The target is a four helix bundle protein from Gemmatimonas.

Target sequence: MVEEVHRESLLMPVERVPGLRAQLLRAVDAVPANIAEGARGSRSQFANFLRIARGSADEVAIHLQVARRAGAMSETAYWRCENSRVVVCKMLSRLIRTLDEHAAHAVNDAY

Starting minibinder sequence: MSLIERFLATVIANYVRFGEPTEEAVSESAGEGFSEEDKEEAWKILKELKEVFYSDDFDEEKEDRLFKRLIDRLVEAE

Predicted structure:
């Protein structure tokens, strides 16, 4: 996802979509950054950071749609990035679910 | 956080960045708690997950089965 978005963003006409590339790259870079930050904390904090990462991935969808509609991103580039984003969202959701299930077991043990 | 949770975080972060987890990242997350055979099996499962996620044939049950296999394998190795 991130590498693909960075690569495709180099082709975006910056003057036609002022600030859009910067917003897109901020949002997409936040996804792995929040995953990494969450991995340093407790299980509860990890799940919370993963929810933030998923929110950033959802924000990427909005910026990709704006780029597509403005003609700043080809149809092929749009779907390549969007399909990758959907996969990332699915993985984040399943990991969050797994952590929530493990937290339920830990509550029984820890009070 | 547990070894399995740190491993999953590393795998997903690398997948998000590069579209495929690096062998080094998998090895580092598994640490001393995983044999070379366990690491190779985890890598194989992740490659299968990547293939399923990028396929034109969406199969949610296959995704669930593969993700469960990955977690179960890593829990057993721990």
């Amino acid at each position: 996802m991130v590498e693909e978005v960075h690569r495709e963003s180099l082709l975006m006409p910056v003057e036609r979509v002022p600030g859009l590339r910067a917003q897109l790259l901020r949002a997409v870079d936040a996804v792995p950054a929040n995953i990494a930050e969450g991995a340093r904390g407790s299980r509860s904090q990890f799940a919370n950071f993963l929810r933030i990462a998923r929110g950033s991935a959802d924000e990427v969808a909005i910026h990709l749609q704006v780029a597509r509609r403005a003609g700043a991103m080809s149809e092929t580039a749009y779907w390549r990035c969007e399909n990758s984003r959907v996969v990332v969202c699915k993985m984040l959701s399943r990991l969050i679910r797994t952590l929530d299930e493990h937290a339920a077991h830990a509550v029984n043990d820890a009070y | 956080m547990s070894l399995i949770e740190r491993f999953l975080a590393t795998v997903i972060a690398n997948y998000v960045r590069f579209g495929e987890p690096t062998e080094e990242a998998v090895s580092e997350s598994a640490g001393e708690g995983f044999s070379e055979e366990d690491k190779e099996e985890a890598w194989k499962i992740l490659k299968e997950l990547k293939e399923v996620f990028y396929s034109d044939d969406f199969d949610e049950e296959k995704e669930d089965r593969l993700f469960k296999r990955l977690i179960d394998r890593l829990v057993e190795a721990e």

All structures and binding changes here are computational predictions, not measurements.

The first variant combines Glu5Asp and Tyr15Trp in the binder's helix 1. Glu5 forms a salt bridge with target Arg43, and Tyr15 lies against target Val87 and Met91. Looking at this pair, the predicted binding verdict is strongly favorable, and both mutations carry forward. Asp5 keeps the bridge and adds contact with target Phe46, while Trp15 rests on Met91. Nearby, binder Ser2 gains a hydrogen bond to Arg43 and binder Leu8 meets Phe46. The shorter acid may let the helix settle closer, though either mutation could be responsible.

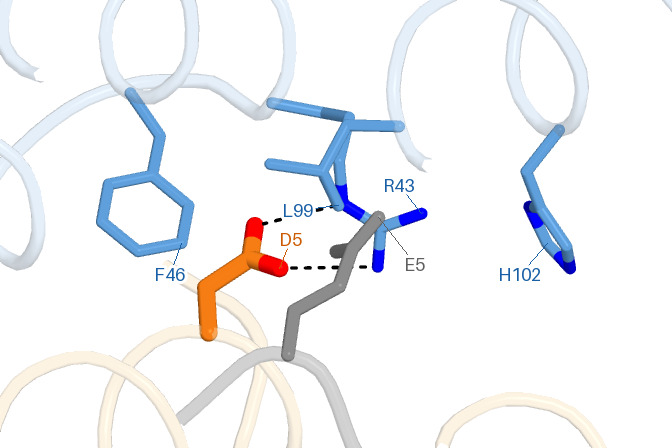
Glu5Asp, with the old side chain gray, the new one orange, and target Arg43, Phe46, Leu99 and His102 blue. Throughout, dashed lines are the polar contacts of just the one model drawn; the text counts only contacts that most of the models share.

Ile4Glu and Leu8Met also sit in helix 1, where Ile4 grazes target Arg43 and Leu8 leans on target Phe46. Versus the best design so far, this variant is predicted to bind far more weakly. It has no reliably modelled position on the target, so contacts cannot explain why. Flexible methionine may replace branched leucine poorly, but the added charge could also matter.

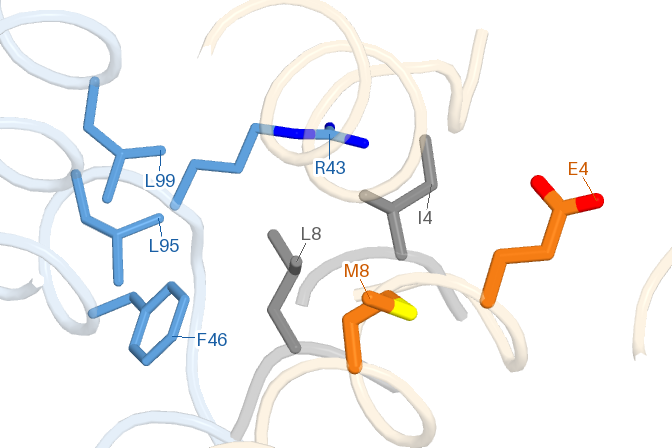
Leu8Met and Ile4Glu, with target Arg43, Phe46, Leu95 and Leu99.

Phe67Ala removes a helix 4 ring that lies across target Met91, Arg94 and Leu95. If tested, it is expected to come out far behind the best design so far. Alanine only brushes target Thr98, and binder Ile12 trades Met91 for Leu95. The ring probably fills a largely nonpolar space that a methyl group cannot.

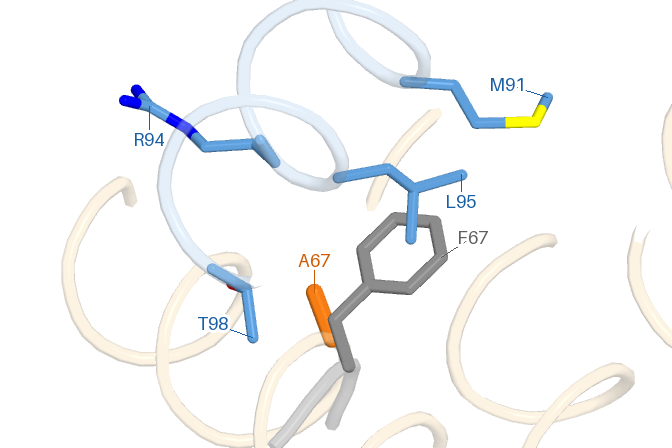
Phe67Ala, with target Met91, Arg94, Leu95 and Thr98.

Glu60Asp and Lys68Leu come together in helix 4. Glu60 makes salt bridges to target Arg94 and Arg97, while Lys68 hardly reaches target Thr98. The modelled complex is likely looser than with the best design so far. Leu68 now sits against Thr98, but Asp60 bridges only to Arg94. The acid's shorter reach may cost more than the leucine adds, although neither is tried alone.

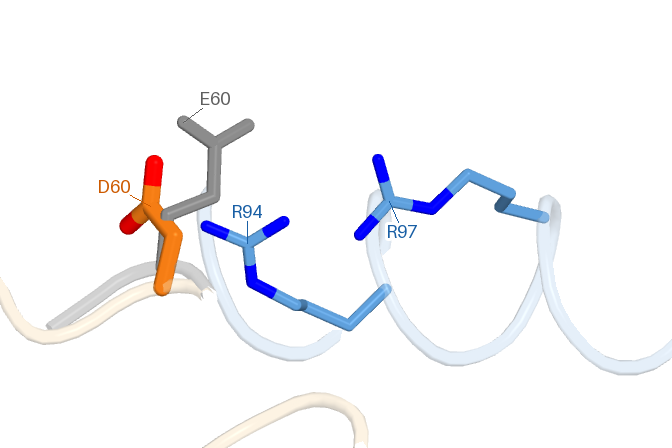
Glu60Asp, with target Arg94 and Arg97.

Arg17Val changes a helix 1 residue that touches target Pro32 and shares a backbone hydrogen bond with target Glu3. In the prediction, it behaves about like the best design so far and is not adopted. Valine preserves both interactions and also touches target Val2. A bond between backbones needs no particular side chain, which probably explains the tolerance.

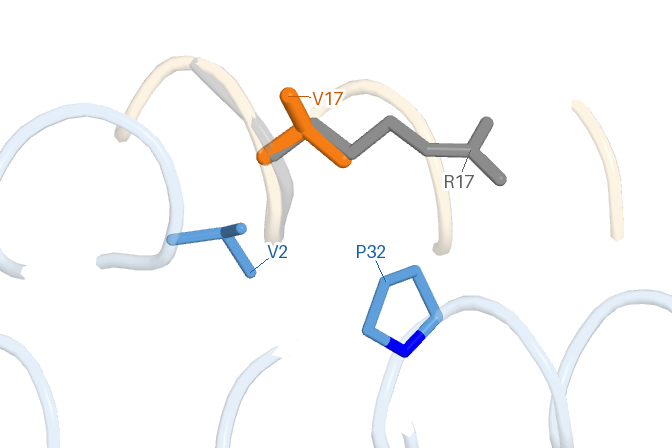
Arg17Val, with target Val2 and Pro32.

Leu8Ala shortens the binder's contact with target Phe46, and its partner Glu63Arg reverses a helix 4 charge paired with target Lys90 and Arg94. The computed verdict on binding is strongly unfavorable. No dependable bound arrangement emerges. Lost nonpolar contact and repulsion between positive charges are both plausible causes.

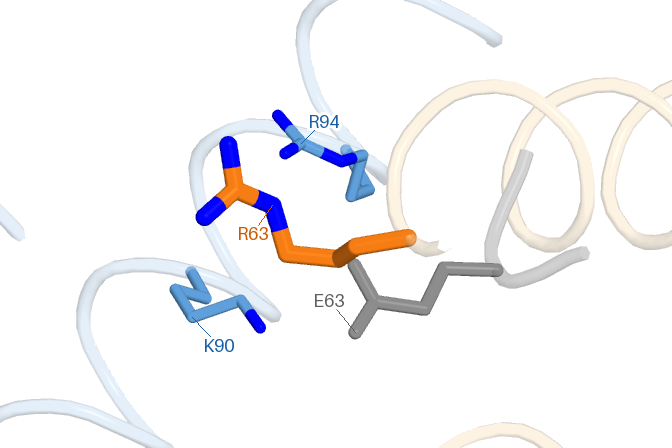
Glu63Arg overlaid on the earlier design's pose, with target Lys90 and Arg94.

Ser2Ala alters the start of helix 1, where serine hydrogen-bonds to target Arg43. So how does it compare with the best design so far? It is predicted to bind more weakly. Alanine makes no lasting target contact. The missing hydroxyl is a likely cause, whether through that bond or through serine's ability to cap a helix.

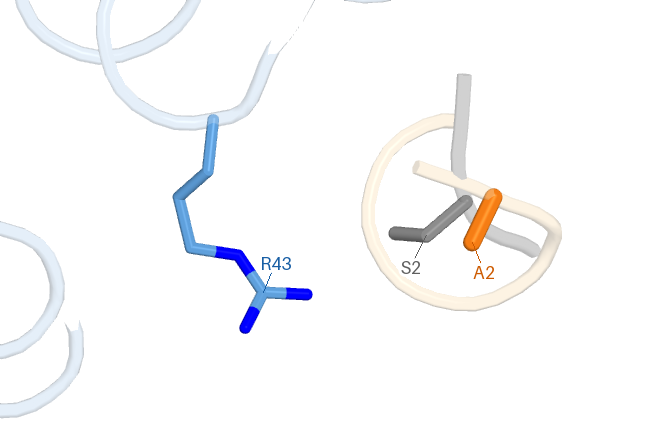
Ser2Ala, with target Arg43.

Leu8Arg puts a charge where the binder meets target Phe46, and Gly19Asp adds another at a loop position that skims target Met1. In a test, this pair would be expected to trail the best design so far by a wide margin. Its placement on the target is too uncertain to read contacts from. Every variant replacing Leu8 shares this result, which suggests the leucine matters, though each carries a second mutation.

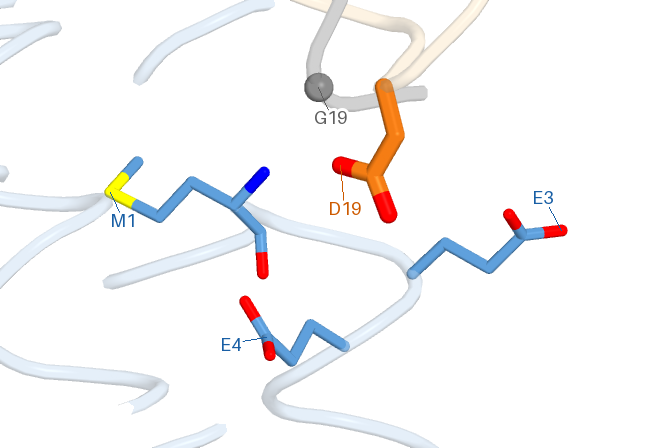
Gly19Asp overlaid on the earlier design's pose, with target Met1, Glu3 and Glu4.

Val16Leu and Phe67Val resize two nonpolar binder residues. Val16, in helix 1, nestles among target Val31, Pro32, Ile35 and Val88, while Phe67 covers target Met91, Arg94 and Leu95. The resulting complex is predicted to be looser than with the best design so far. Leu16 keeps its backbone bonds to target Met1 and Val2 and still touches Val88, but leaves the rest of that patch for Met91. Val67 exchanges Met91 for target Thr98. Leucine may be too large for its site, valine too small for its own, or both.

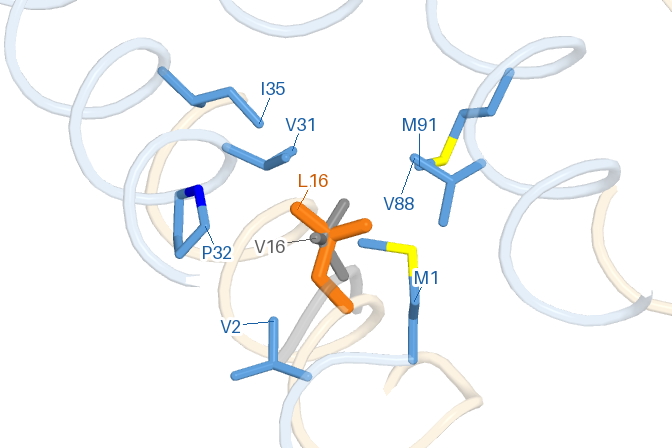
Val16Leu, with target Met1, Val2, Val31, Pro32, Ile35, Val88 and Met91.

Ile71Tyr enlarges a helix 4 residue resting on target Thr98. The variant behaves as a compromised binder in the model. Tyrosine adds contact with target Leu99 and His102 and a hydrogen bond to target Arg43, but binder Asp5, Leu8 and Ala9 each lose some packing. The bigger ring seems to gain its contacts at the expense of helix 1.

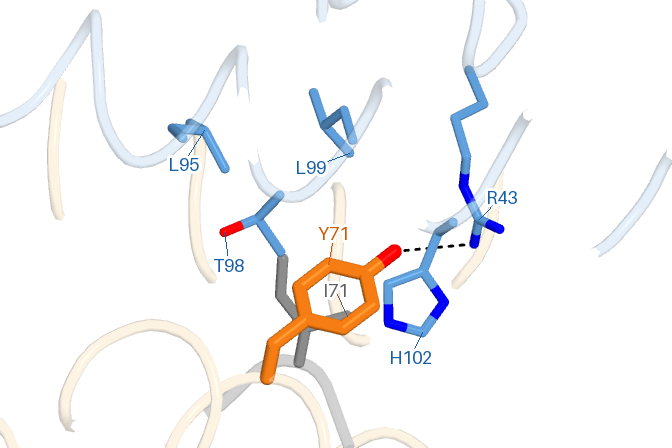
Ile71Tyr, with target Arg43, Leu95, Thr98, Leu99 and His102.

Ala9Val is paired with Ile71Asn. In helix 1, Ala9 fits against target Ile35, Ala39 and Phe46, while binder Ile71 meets target Thr98. Looking at these two, the predicted binding verdict is heavily unfavorable. Val9 loses Ile35, Asn71 has no stable partner, and binder Asp5 loses packing against target Arg43 and Phe46. Valine may crowd a close approach between helices, while polar asparagine may be a poor substitute for a nonpolar contact.

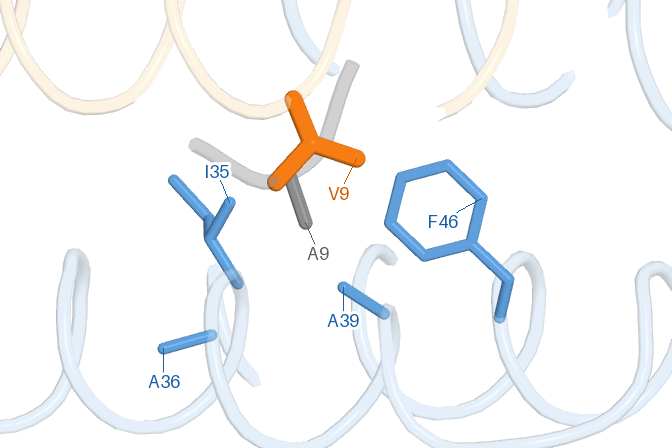
Ala9Val, with target Ile35, Ala36, Ala39 and Phe46.

Glu37Ser and Phe53Arg both fall in the binder's helix 3. Glu37 has no consistent target contact, whereas Phe53 spans target Val87, Lys90 and Met91. Set against the best design so far, the variant binds much more weakly in the prediction. Ser37 stays out of the interface, and Arg53 retains only Val87. Placing a positive charge near Lys90 at the cost of an aromatic ring is the likelier cause, though it is not isolated.

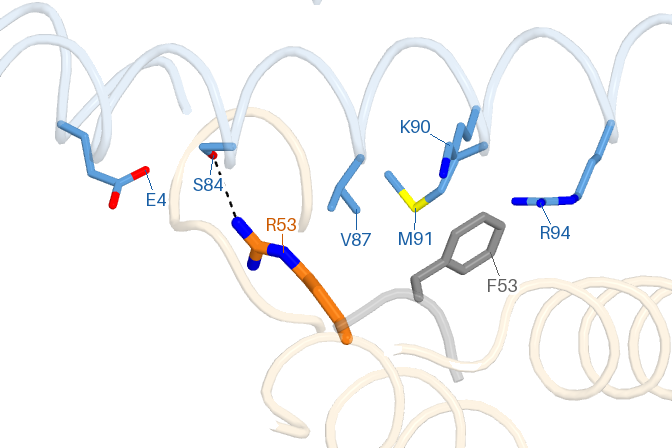
Phe53Arg, with target residues including Val87, Lys90, Met91 and Arg94.

Met1Leu changes the binder's first residue, which lies along target Ala39, Arg40 and Gly41. If tested, it is expected to come out about level with the best design so far, and it is not kept. Leucine touches target Ala39, Arg43 and Phe46, while binder Ser2, Asp5 and Leu8 give up contacts in that same area. The gains and losses may simply cancel.

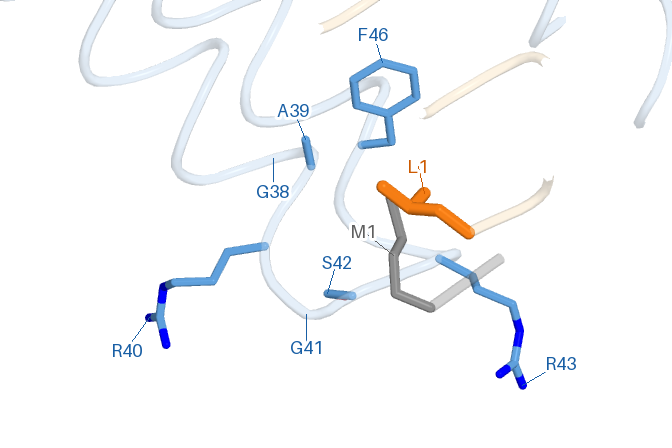
Met1Leu, with target Gly38 through Arg43 and Phe46.

Phe18Ile sits at the end of helix 1, where the ring makes only glancing contact with target Glu3. The modelled complex is likely no tighter or looser than with the best design so far, which stays unchanged. Isoleucine does settle against Glu3, but a nonpolar group presumably offers a carboxylate little.

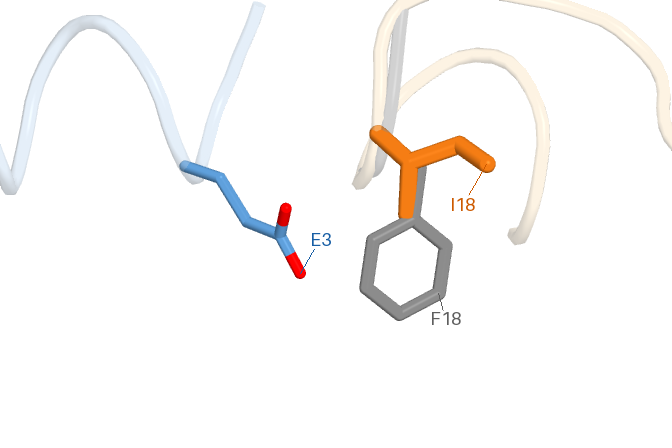
Phe18Ile, with target Glu3.

Met1Ser and Phe18Arg together replace the binder methionine beside target Ala39, Arg40 and Gly41 and the ring near target Glu3. This variant behaves as an improved binder in the prediction, and both mutations carry forward. Ser1 hydrogen-bonds to the backbone of Ala39 and Gly41, and Arg18 forms a salt bridge with Glu3, although binder Ser2 loses its bond to target Arg43. Nonpolar swaps make little difference at either position, so matching polar partners probably helps, but the credit cannot be divided.

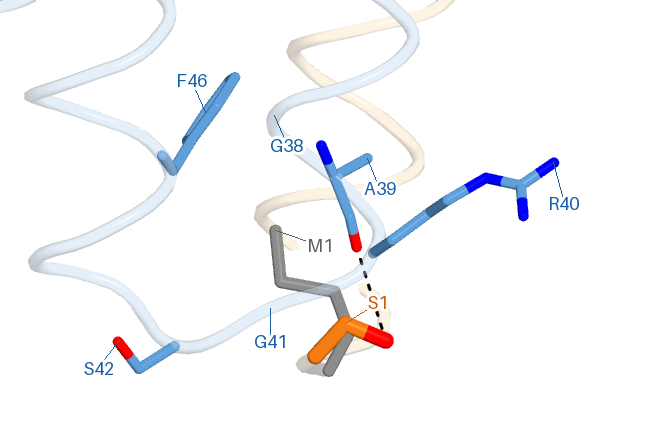
Met1Ser, with target Gly38 through Ser42 and Phe46.

Glu63Ala trims a helix 4 glutamate that, in the best design so far, touches target Arg94 without its earlier salt bridges. Here the computed binding verdict is favorable, and the mutation is kept. Alanine still touches Arg94, and binder Phe58 now reaches it too, while binder Ser1 loses its bond to target Gly41. An acid without a salt bridge may be costly to bury, and removing it may make room around the arginine.

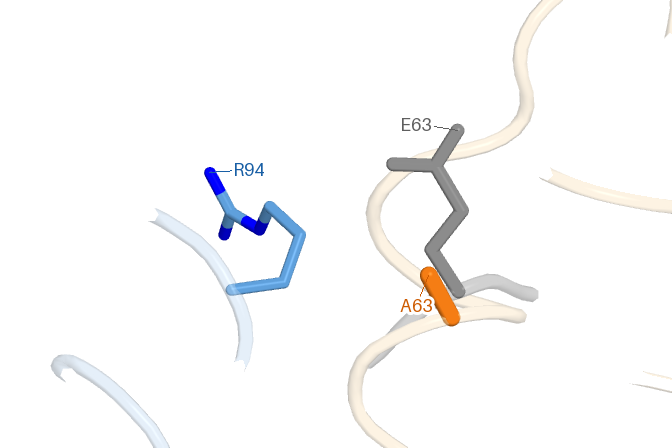
Glu63Ala, with target Arg94.

Ser1Asp is combined with Phe53Trp. Binder Ser1 now only grazes target Arg43, and binder Phe53 contacts target Lys90, Met91 and Arg94. Versus the best design so far, the variant is predicted to bind far more weakly. Asp1 makes a backbone bond with target Gly41, and Trp53 keeps the ring's partners while hydrogen-bonding to the backbone of target Val87. However, binder Phe58 and Ala63 both lose Arg94. Tryptophan may crowd its neighbors, but the contacts do not readily explain so large a drop.

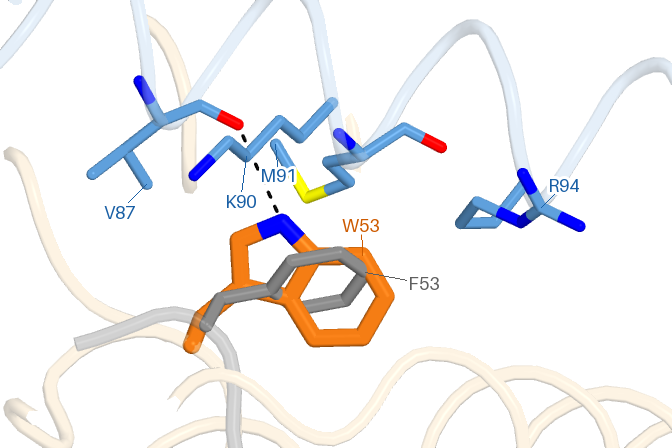
Phe53Trp, with target Val87, Lys90, Met91 and Arg94.

The best design overall carries Met1Ser, Glu5Asp, Tyr15Trp, Phe18Arg and Glu63Ala. Its interface is confidently modelled, and it is predicted to bind far better than the start.

Final sequence: SSLIDRFLATVIANWVRRGEPTEEAVSESAGEGFSEEDKEEAWKILKELKEVFYSDDFDEEKADRLFKRLIDRLVEAE

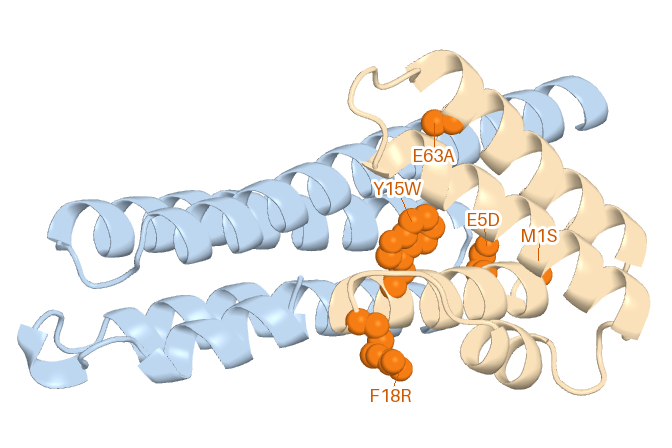
The final complex, with the target pale blue, the binder pale orange, and side chains that differ from the start as orange spheres.

The predictions favor a binder with a closely fitted nonpolar face. On helix 1, that means Leu8 against target Phe46, a small Ala9 beside target Ile35, Ile12 and Trp15 on target Met91, and a compact Val16 among target Val31, Ile35 and Val88. Binder Phe53 and Phe67 cover target Met91 and Arg94, with the most direct evidence for Phe67, and a medium-sized Ile71 suits target Thr98.

Around that face, the favored design pairs binder Asp5 with target Arg43, binder Arg18 with target Glu3, and binder Glu60 and Asp64 with the target's Arg94 and Arg97 patch. Binder position 63 does better as alanine than glutamate, and position 2 as serine than alanine, while position 17 bonds through its backbone and tolerates valine. The predictions argue against shrinking Phe67 or putting tyrosine at 71. Less certainly, because those mutations come in pairs, they also discourage replacing Leu8, shortening Glu60, enlarging positions 9, 16 or 53, and placing arginine at 53 or 63 beside the target's positive charges.